# Nanobody designs against an actinobacterial ACT domain

The target is an ACT domain-containing protein from Actinomycetota. The site spans a helix and the exposed edge of a neighboring β-strand, and the binder is a 120-residue nanobody (VHH), numbered sequentially along its chain.

Target sequence: MLVLSGGNVDLLLLDQVLRHGLEAAGRYEAFAVRVPDVPGQLNRVTSAIAATGANVVAVDHGRQGIGLPFGYTEIRFEVETKSAEHYRELCDRLTNEGFDVID

Starting nanobody: EVQLVESGGGLVQAGGSLRLSCAASGFTFGIHLGYWYRQAPGKEREWVAAIDSDGITYYADSVKGRFTISRDNSKNTVYLQMNSLKPEDTAVYYCNVLGMTDSGSLLSYWGQGTQVTVSS

This is the structural model for those sequences.
């Protein structure tokens, strides 16, 4: 039985430990995409991810204002894939559709 | 509080059909993206199907032509119609949805799973 004590481990630290383990296996990746700040861009990216069979785990806003062209926003994605090869296919798909993928 | 309730699993003979439902509650803005995954005993969880916010659908090769994912936004529900079932489809089926939190972020939520058993 695994017992986790909240008094000794910050929830944010525990999350980082789990994410590092998944990334090492090539199953869990984080990246960002720069898109025009107009309606529909989130749908375009999430649909492209879904088409490869990758699981979108979270979507949040990325770093704002740092190096972004005027009229652009950065969206941060966390995905679960089958393997490093699957993640490569996902990134290639996004790039081929014209997205600016920041790994 | 976000809750996902899966239903519709069961025992069926090969060639039969089942319809799975995943009812979501607690989302302010509804379901953005819906997925079905499955995990057979001793195997890794695998993706089965996805449906986006515009209703466009995506399928794993192993289920194309046999399974249909759909959604009813008025009920915040995602469905999986499974036809021409094979013993290889035996698995626990999991609903996964991407929904908006109070902070405006999108997060992934998982159901507890429903067992589908296809007898030969």
């Amino acid at each position: 039985m695994l017992v986790l004590s909240g008094g000794n481990v910050d929830l944010l630290l525990l999350d980082q430990v789990l994410r590092h383990g998944l990334e090492a296996a090539g199953r869990y990746e984080a990246f960002a995409v720069r898109v025009p700040d107009v309606p529909g861009q989130l749908n375009r990216v999430t649909s492209a991810i879904a088409a490869t069979g990758a699981n979108v785990v979270a979507v949040d806003h990325g770093r704002q204002g740092i190096g972004l062209p005027f009229g652009y926003t950065e969206i941060r994605f966390e995905v679960e894939t089958k393997s490093a090869e699957h993640y490569r296919e996902l990134c290639d798909r996004l790039t081929n559709e014209g997205f600016d993928v920041i790994d | 509080e976000v809750q996902l309730v899966e239903s519709g699993g069961g025992l069926v003979q090969a060639g039969g059909s089942l319809r799975l439902s995943c009812a979501a509650s607690g989302f302010t803005f509804g379901i953005h993206l819906g997925y079905w995954y499955r995990q057979a005993p001793g195997k890794e969880r695998e993706w089965v199907a996805a449906i986006d916010s515009d209703g466009i659908t995506y399928y794993a090769d192993s289920v194309k032509g046999r399974f249909t994912i759909s959604r009813d936004n008025s009920k915040n529900t995602v469905y999986l119609q499974m036809n021409s079932l094979k013993p290889e489809d035996t698995a626990v089926y999991y609903c996964n949805v991407l929904g908006m939190t109070d902070s405006g972020s999108l997060l992934s939520y998982w159901g507890q799973g429903t067992q589908v058993t296809v007898s030969s």

All structures are modelled, and each effect comes from comparing predicted interfaces rather than from measurement.

In the starting design, CDR1 and CDR2 meet the target helix from L42 to A51, while CDR3 runs along the target strand, pairing backbones with V57 and V59. Binder Y35, Y37 and W47 cover target G53 to V56, and framework residues E44 and R45 form salt bridges with target R27 and E80. The starting design is the first lead.

## Design 1: S53A

Binder S53, in CDR2, hydrogen-bonds to N43 on the target helix. With S53A introduced, predicted affinity rises sharply. The alanine only grazes N43, the pose shifts, and binder S105 loses its hydrogen bond to target D60. The serine's bond is evidently dispensable, and removing it may let the binder settle better. This design becomes the current lead.

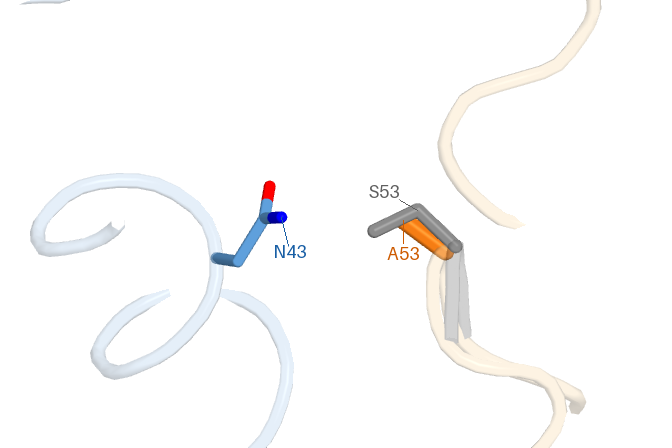
S53A beside target N43, with the old side chain in gray, the new one in orange and target residues in blue. Dashes in these pictures mark polar contacts in a single prediction; some don't hold up in repeat predictions, and the text doesn't count them.

## Design 2: Y35D and S108I

Binder Y35, in CDR1, hydrogen-bonds to the backbone of target A54 and V56 and lies against N55. In CDR3, S108 rests on target V57 and pairs backbones with it. Together, the substitutions likely disfavor complex formation strongly, and no reliable pose emerges. Aspartate probably cannot span the distance tyrosine does, and isoleucine may crowd the strand, but their effects cannot be separated. Neither is kept.

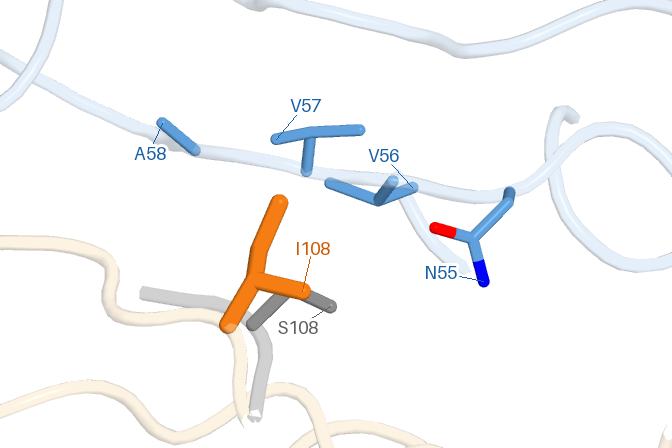
S108I near target N55, V56, V57 and A58.

## Design 3: S108A

This substitution removes only the hydroxyl from the serine paired with target V57. The S108A variant looks like a much worse binder than the current lead in the prediction. Alanine keeps both the backbone bond and the packing, but the pose shifts and binder N96 loses a hydrogen bond to target N55. The hydroxyl may help position CDR3 along the strand, and serine stays.

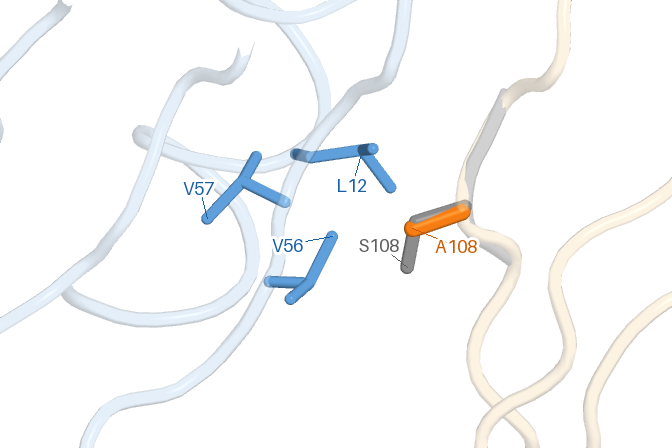
S108A with target L12, V56 and V57.

## Design 4: D52E and N96F

Binder D52, in CDR2, sits against target S47 and hydrogen-bonds to it. N96, at the base of CDR3, bonds to target N55. Following these substitutions, predicted binding is greatly reduced, with no dependable placement of the binder. Both enlarge a short polar side chain, and phenylalanine cannot replace the amide's hydrogen bond, so either could be responsible. The pair is dropped.

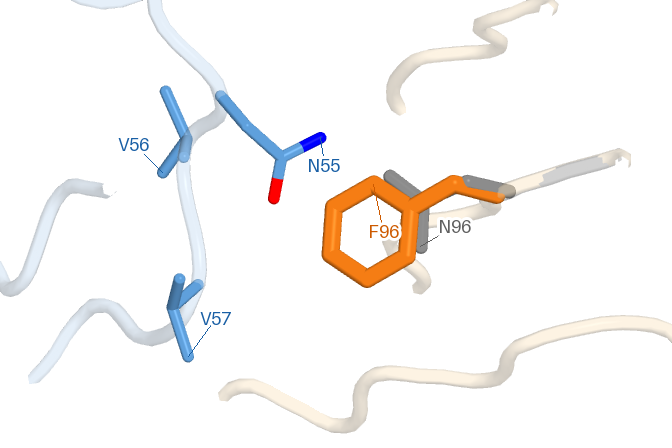
N96F near target N55, V56 and V57.

## Design 5: D52E

On its own, D52E keeps the charge facing target S47 and adds one methylene. The computed effect is strongly unfavorable for binding. The binder takes a different pose, in which the glutamate merely brushes target G40. Charge alone seems insufficient here, and aspartate probably has the length needed to meet S47. The lead is unchanged.

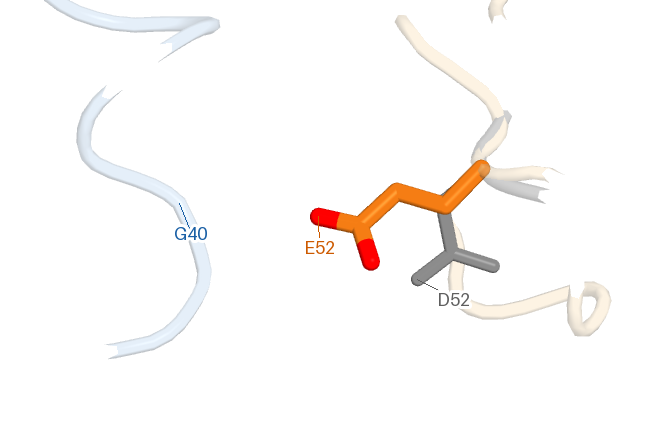
D52E with target G40.

## Design 6: Y58F

Binder Y58, in CDR2, lies on target A51 at the end of the helix. Carrying Y58F, the binder is predicted to bind far worse than the current lead. It docks differently, with the phenylalanine against target N43, R44 and S47. The tyrosine hydroxyl has no evident bonding partner on the target, so the contacts leave this sensitivity unexplained. Tyrosine is retained.

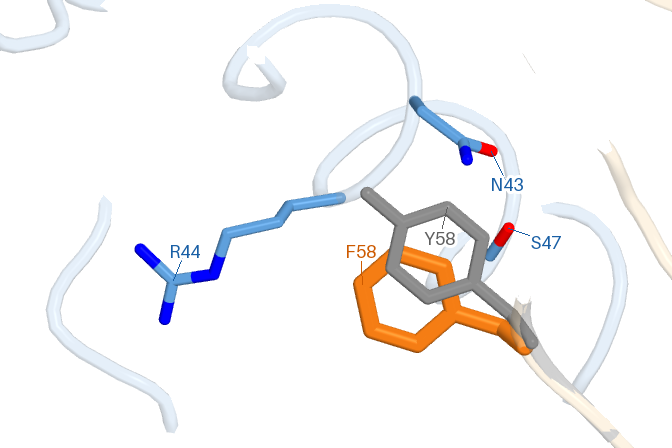
Y58F with target N43, R44 and S47.

## Design 7: D52K and L106Y

Binder D52 bonds to target S47, while L106, in CDR3, packs against target V59 and pairs with its backbone. With both substitutions introduced, modelled affinity falls steeply and the complex has no trustworthy pose. Lysine lengthens position 52 and reverses its charge. Since even glutamate fares badly there, D52K is a plausible cause, though this design cannot show what L106Y contributes. The lead stands.

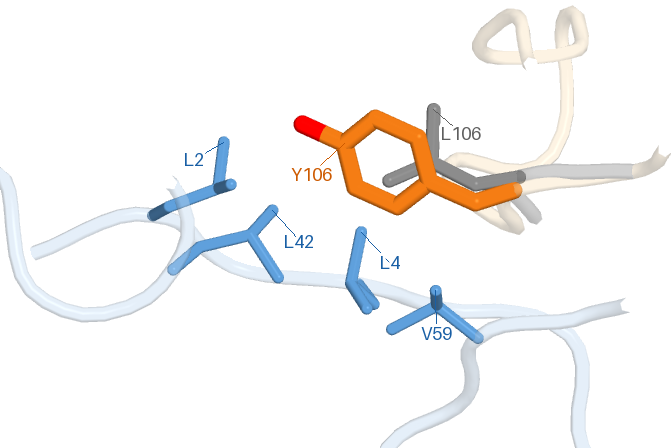
L106Y near target L2, L4, L42 and V59.

## Design 8: D54I and L106I

Binder D54, in CDR2, makes only glancing contact with target N43, and L106 sits on target V59. This pair likely disfavors complex formation by a wide margin, and the binder cannot be placed with confidence. Branching close to the backbone might fit poorly at 106, or losing aspartate might disturb the CDR2 turn. Neither substitution is isolated, and neither is carried forward.

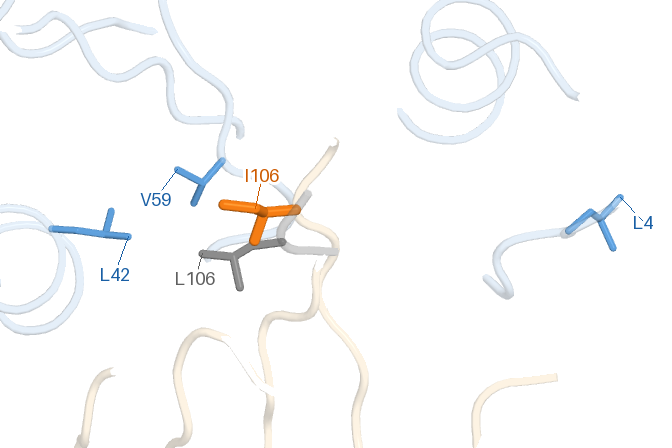
L106I near target L4, L42 and V59.

## Design 9: D102S and L106Y

Binder D102, in CDR3, has no stable contact with the target, whereas L106 packs and pairs with target V59. The variant looks like a better binder than the current lead in the model. S102 also makes no lasting contact. Y106 keeps the backbone bond and covers both target V59 and L42. Elsewhere, binder L33 gains contact with target A50, S105 recovers its bond to D60, and the S108 side chain bonds to the V57 backbone.

The larger ring may bridge the hydrophobic surface between helix and strand, although D102S could contribute indirectly. Tyrosine is evidently tolerated at 106, which points further toward D52K in design 7. Both substitutions enter the current lead.

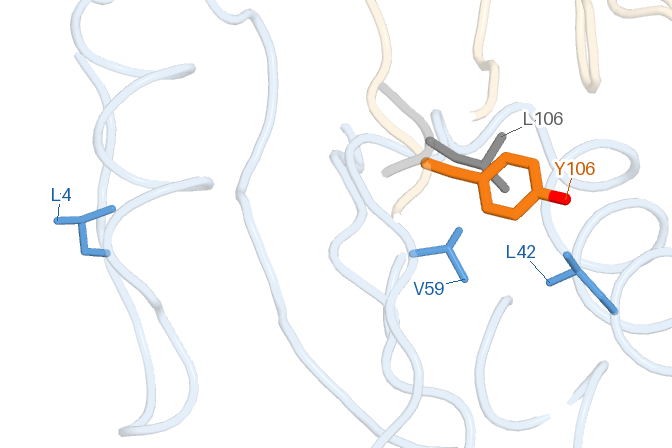
L106Y with target L4, L42 and V59.

## Design 10: N96A

Binder N96 hydrogen-bonds to target N55, and alanine removes its amide. Following N96A, predicted binding is severely reduced, and no convincing pose remains. Because this is a single substitution to a smaller residue, crowding is an unlikely cause. The bond to N55 probably helps anchor the base of CDR3, so asparagine stays.

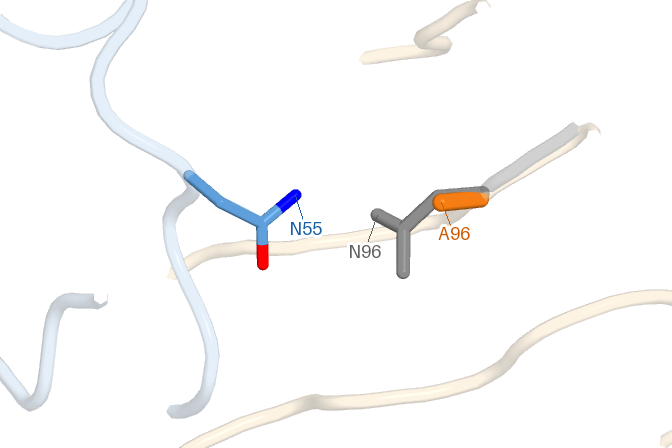
N96A near target N55.

## Design 11: Y35K and L98F

Binder Y35 lies against target A54 and N55 and bonds to the A54 and V56 backbone. L98, in CDR3, rests on target V56. The combined effect is predicted to be highly unfavorable for binding, with the pose left uncertain. Lysine, like aspartate earlier, gives up the ring and hydroxyl, while phenylalanine may be too bulky beside V56. Either could account for the loss, and both are discarded.

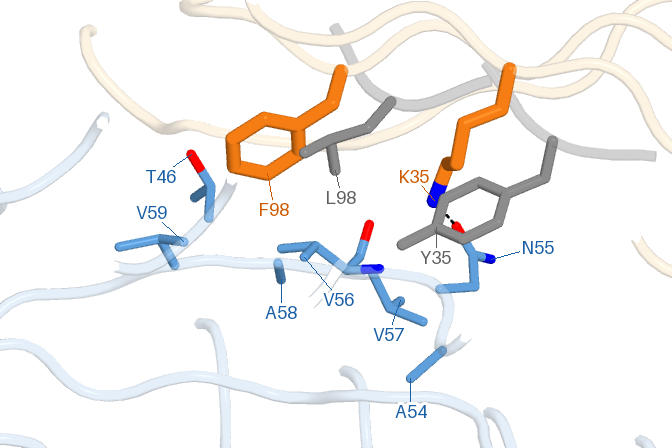
Y35K and L98F near target T46 and the stretch from A54 to V59.

## Design 12: M100E

Binder M100, in CDR3, makes no persistent contact with the target. Carrying M100E, the binder is expected to bind much worse than the current lead. The glutamate finds no steady partner either, yet the binder adopts a different pose. Direct contacts do not explain this, though the new charge might alter the loop's shape. Methionine remains.

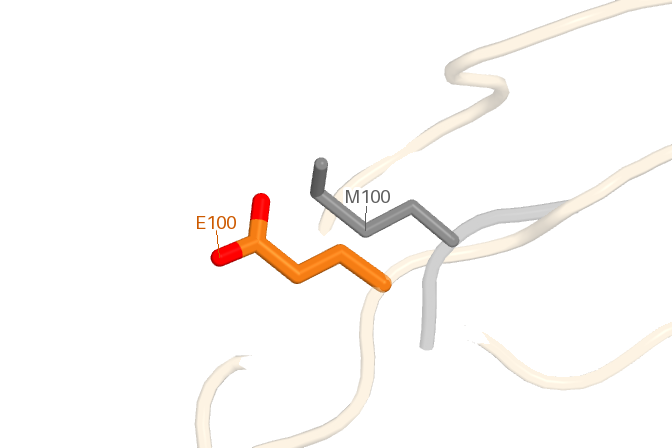
M100E, with no target residue close enough to be drawn.

## Design 13: L107D and S108F

In the current lead, binder L107 touches target L12, and S108 bonds to target V57 through both backbone and side chain. With L107D and S108F introduced, computed affinity drops heavily and no pose is reliable. Aspartate brings negative charge toward a strand that carries target D60, and phenylalanine replaces a small hydrogen-bonding side chain with a large ring. Both are plausible liabilities, and the pair is set aside.

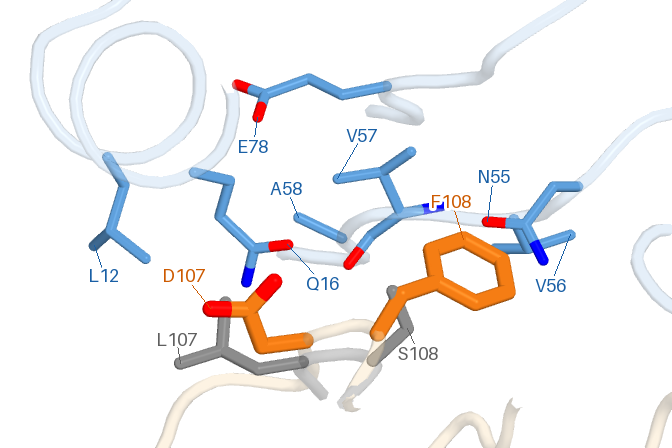
L107D and S108F near target L12, Q16, V57, A58 and E78.

## Design 14: A53G and L98M

Binder A53 grazes target N43, and L98 packs against target V56. These substitutions likely disfavor complex formation substantially. G53 has no steady contact, and M98 lies on target V59 instead. The pose shifts, separating binder H32 from target L42 and binder L33 from target A50. Greater flexibility at either position may loosen the hold on the helix. The lead does not change.

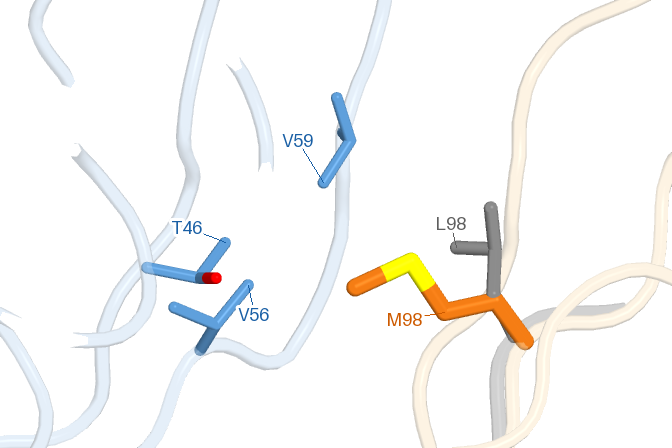
L98M with target T46, V56 and V59.

## Design 15: L33W and S105N

Binder L33, in CDR1, nestles among target T46, A50 and V56, while S105, in CDR3, bonds to target D60. The variant looks like a far worse binder than the current lead, and the prediction gives no secure pose. Tryptophan may overfill the space between helix and strand, though asparagine could also disturb the bond to D60. Neither is adopted.

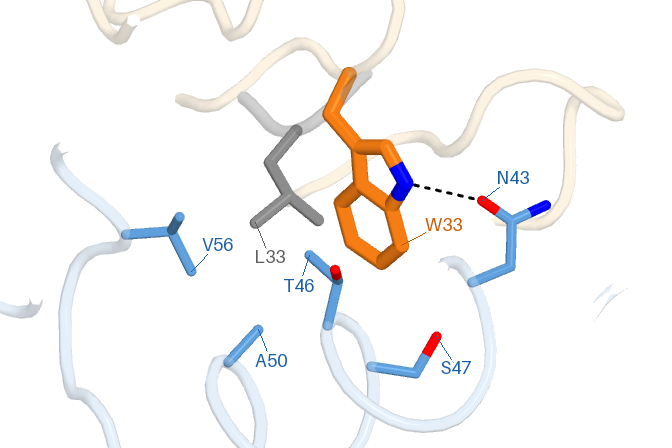
L33W near target N43, T46, S47, A50 and V56.

## Design 16: N96G

Glycine removes the whole side chain with which binder N96 bonds to target N55. Following N96G, modelled binding is sharply reduced, and the binder again lacks a credible placement. The agreement with N96A suggests that the missing amide matters more than glycine's flexibility. N96 is kept.

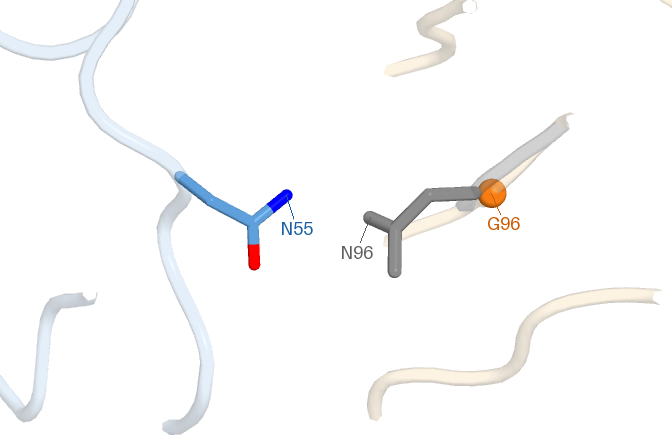
N96G near target N55.

## Design 17: Y106L and S108A

Binder Y106 covers target L42 and V59, and S108 bonds to target V57. The predicted effect of this pair is strongly unfavorable for binding. L106 still touches both hydrophobic residues and both backbone pairings survive, but A108 cannot make the side-chain bond to V57 and the pose shifts. S108A alone was costly in design 3, so the return to leucine need not be the cause. The lead is retained.

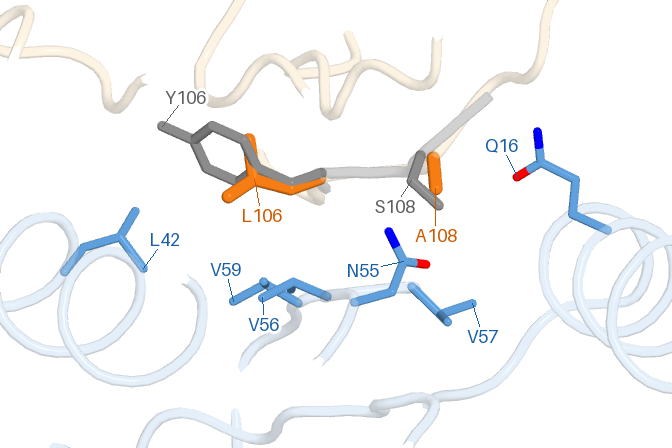
Y106L and S108A with target L42, N55, V57 and V59.

## Design 18: T101I and L107R

Binder T101, in CDR3, has no lasting target contact, and L107 touches target L12. Carrying both substitutions, the binder is predicted to bind better than the current lead. I101 makes no steady contact. R107 lies on target A58, hydrogen-bonds to the V59 backbone and forms a salt bridge with D60. Binder G104 also pairs backbones with target H61, and binder E44 regains its salt bridge with target R27.

Arginine's long stem and positive tip plausibly suit this acidic end of the strand, but an indirect role for T101I cannot be excluded. Both substitutions are carried forward.

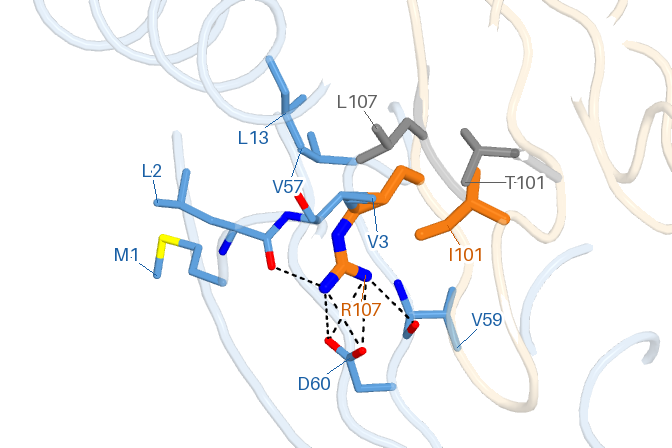
L107R and T101I with target V57, V59 and D60.

## The resulting nanobody

Design 18 is the best overall, carrying S53A, T101I, D102S, L106Y and L107R. Its interface is modelled with confidence, and it is predicted to bind far better than the starting design.

Final sequence: EVQLVESGGGLVQAGGSLRLSCAASGFTFGIHLGYWYRQAPGKEREWVAAIDADGITYYADSVKGRFTISRDNSKNTVYLQMNSLKPEDTAVYYCNVLGMISSGSYRSYWGQGTQVTVSS

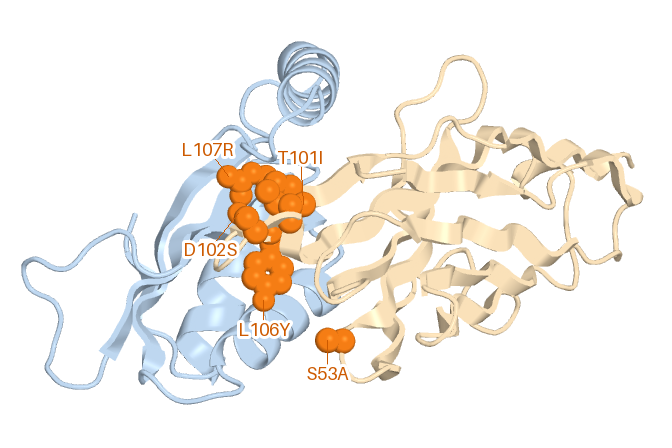
The whole final complex, with the target in pale blue, the binder in pale orange and side chains that differ from the start as orange spheres.

## What this target wants from a binder

The predictions favor a CDR3 that pairs with the target's exposed strand, with binder positions 108, 106 and 104 meeting target V57, V59 and H61. Along it they favor a small hydroxyl at 108, tyrosine at 106 over target L42 and V59, and arginine at 107 toward D60, although the last two each arrived with another substitution. Binder N96 supplies an amide for target N55, beside the aromatic Y35 and Y37.

On the helix side, the preferred binder residues are a short aspartate at 52 for target S47, alanine at 53, and tyrosine at 58 over A50 and A51. Leucines at 33 and 98 provide moderate hydrophobic bulk around target V56, though neither was varied alone.

The predictions argue against removing the polar groups at 58, 96 or 108, lengthening the side chain at 52, or placing glutamate at 100. Replacing Y35 with a charged residue or putting larger rings at 33, 98 or 108 also looks risky, on evidence from paired substitutions only.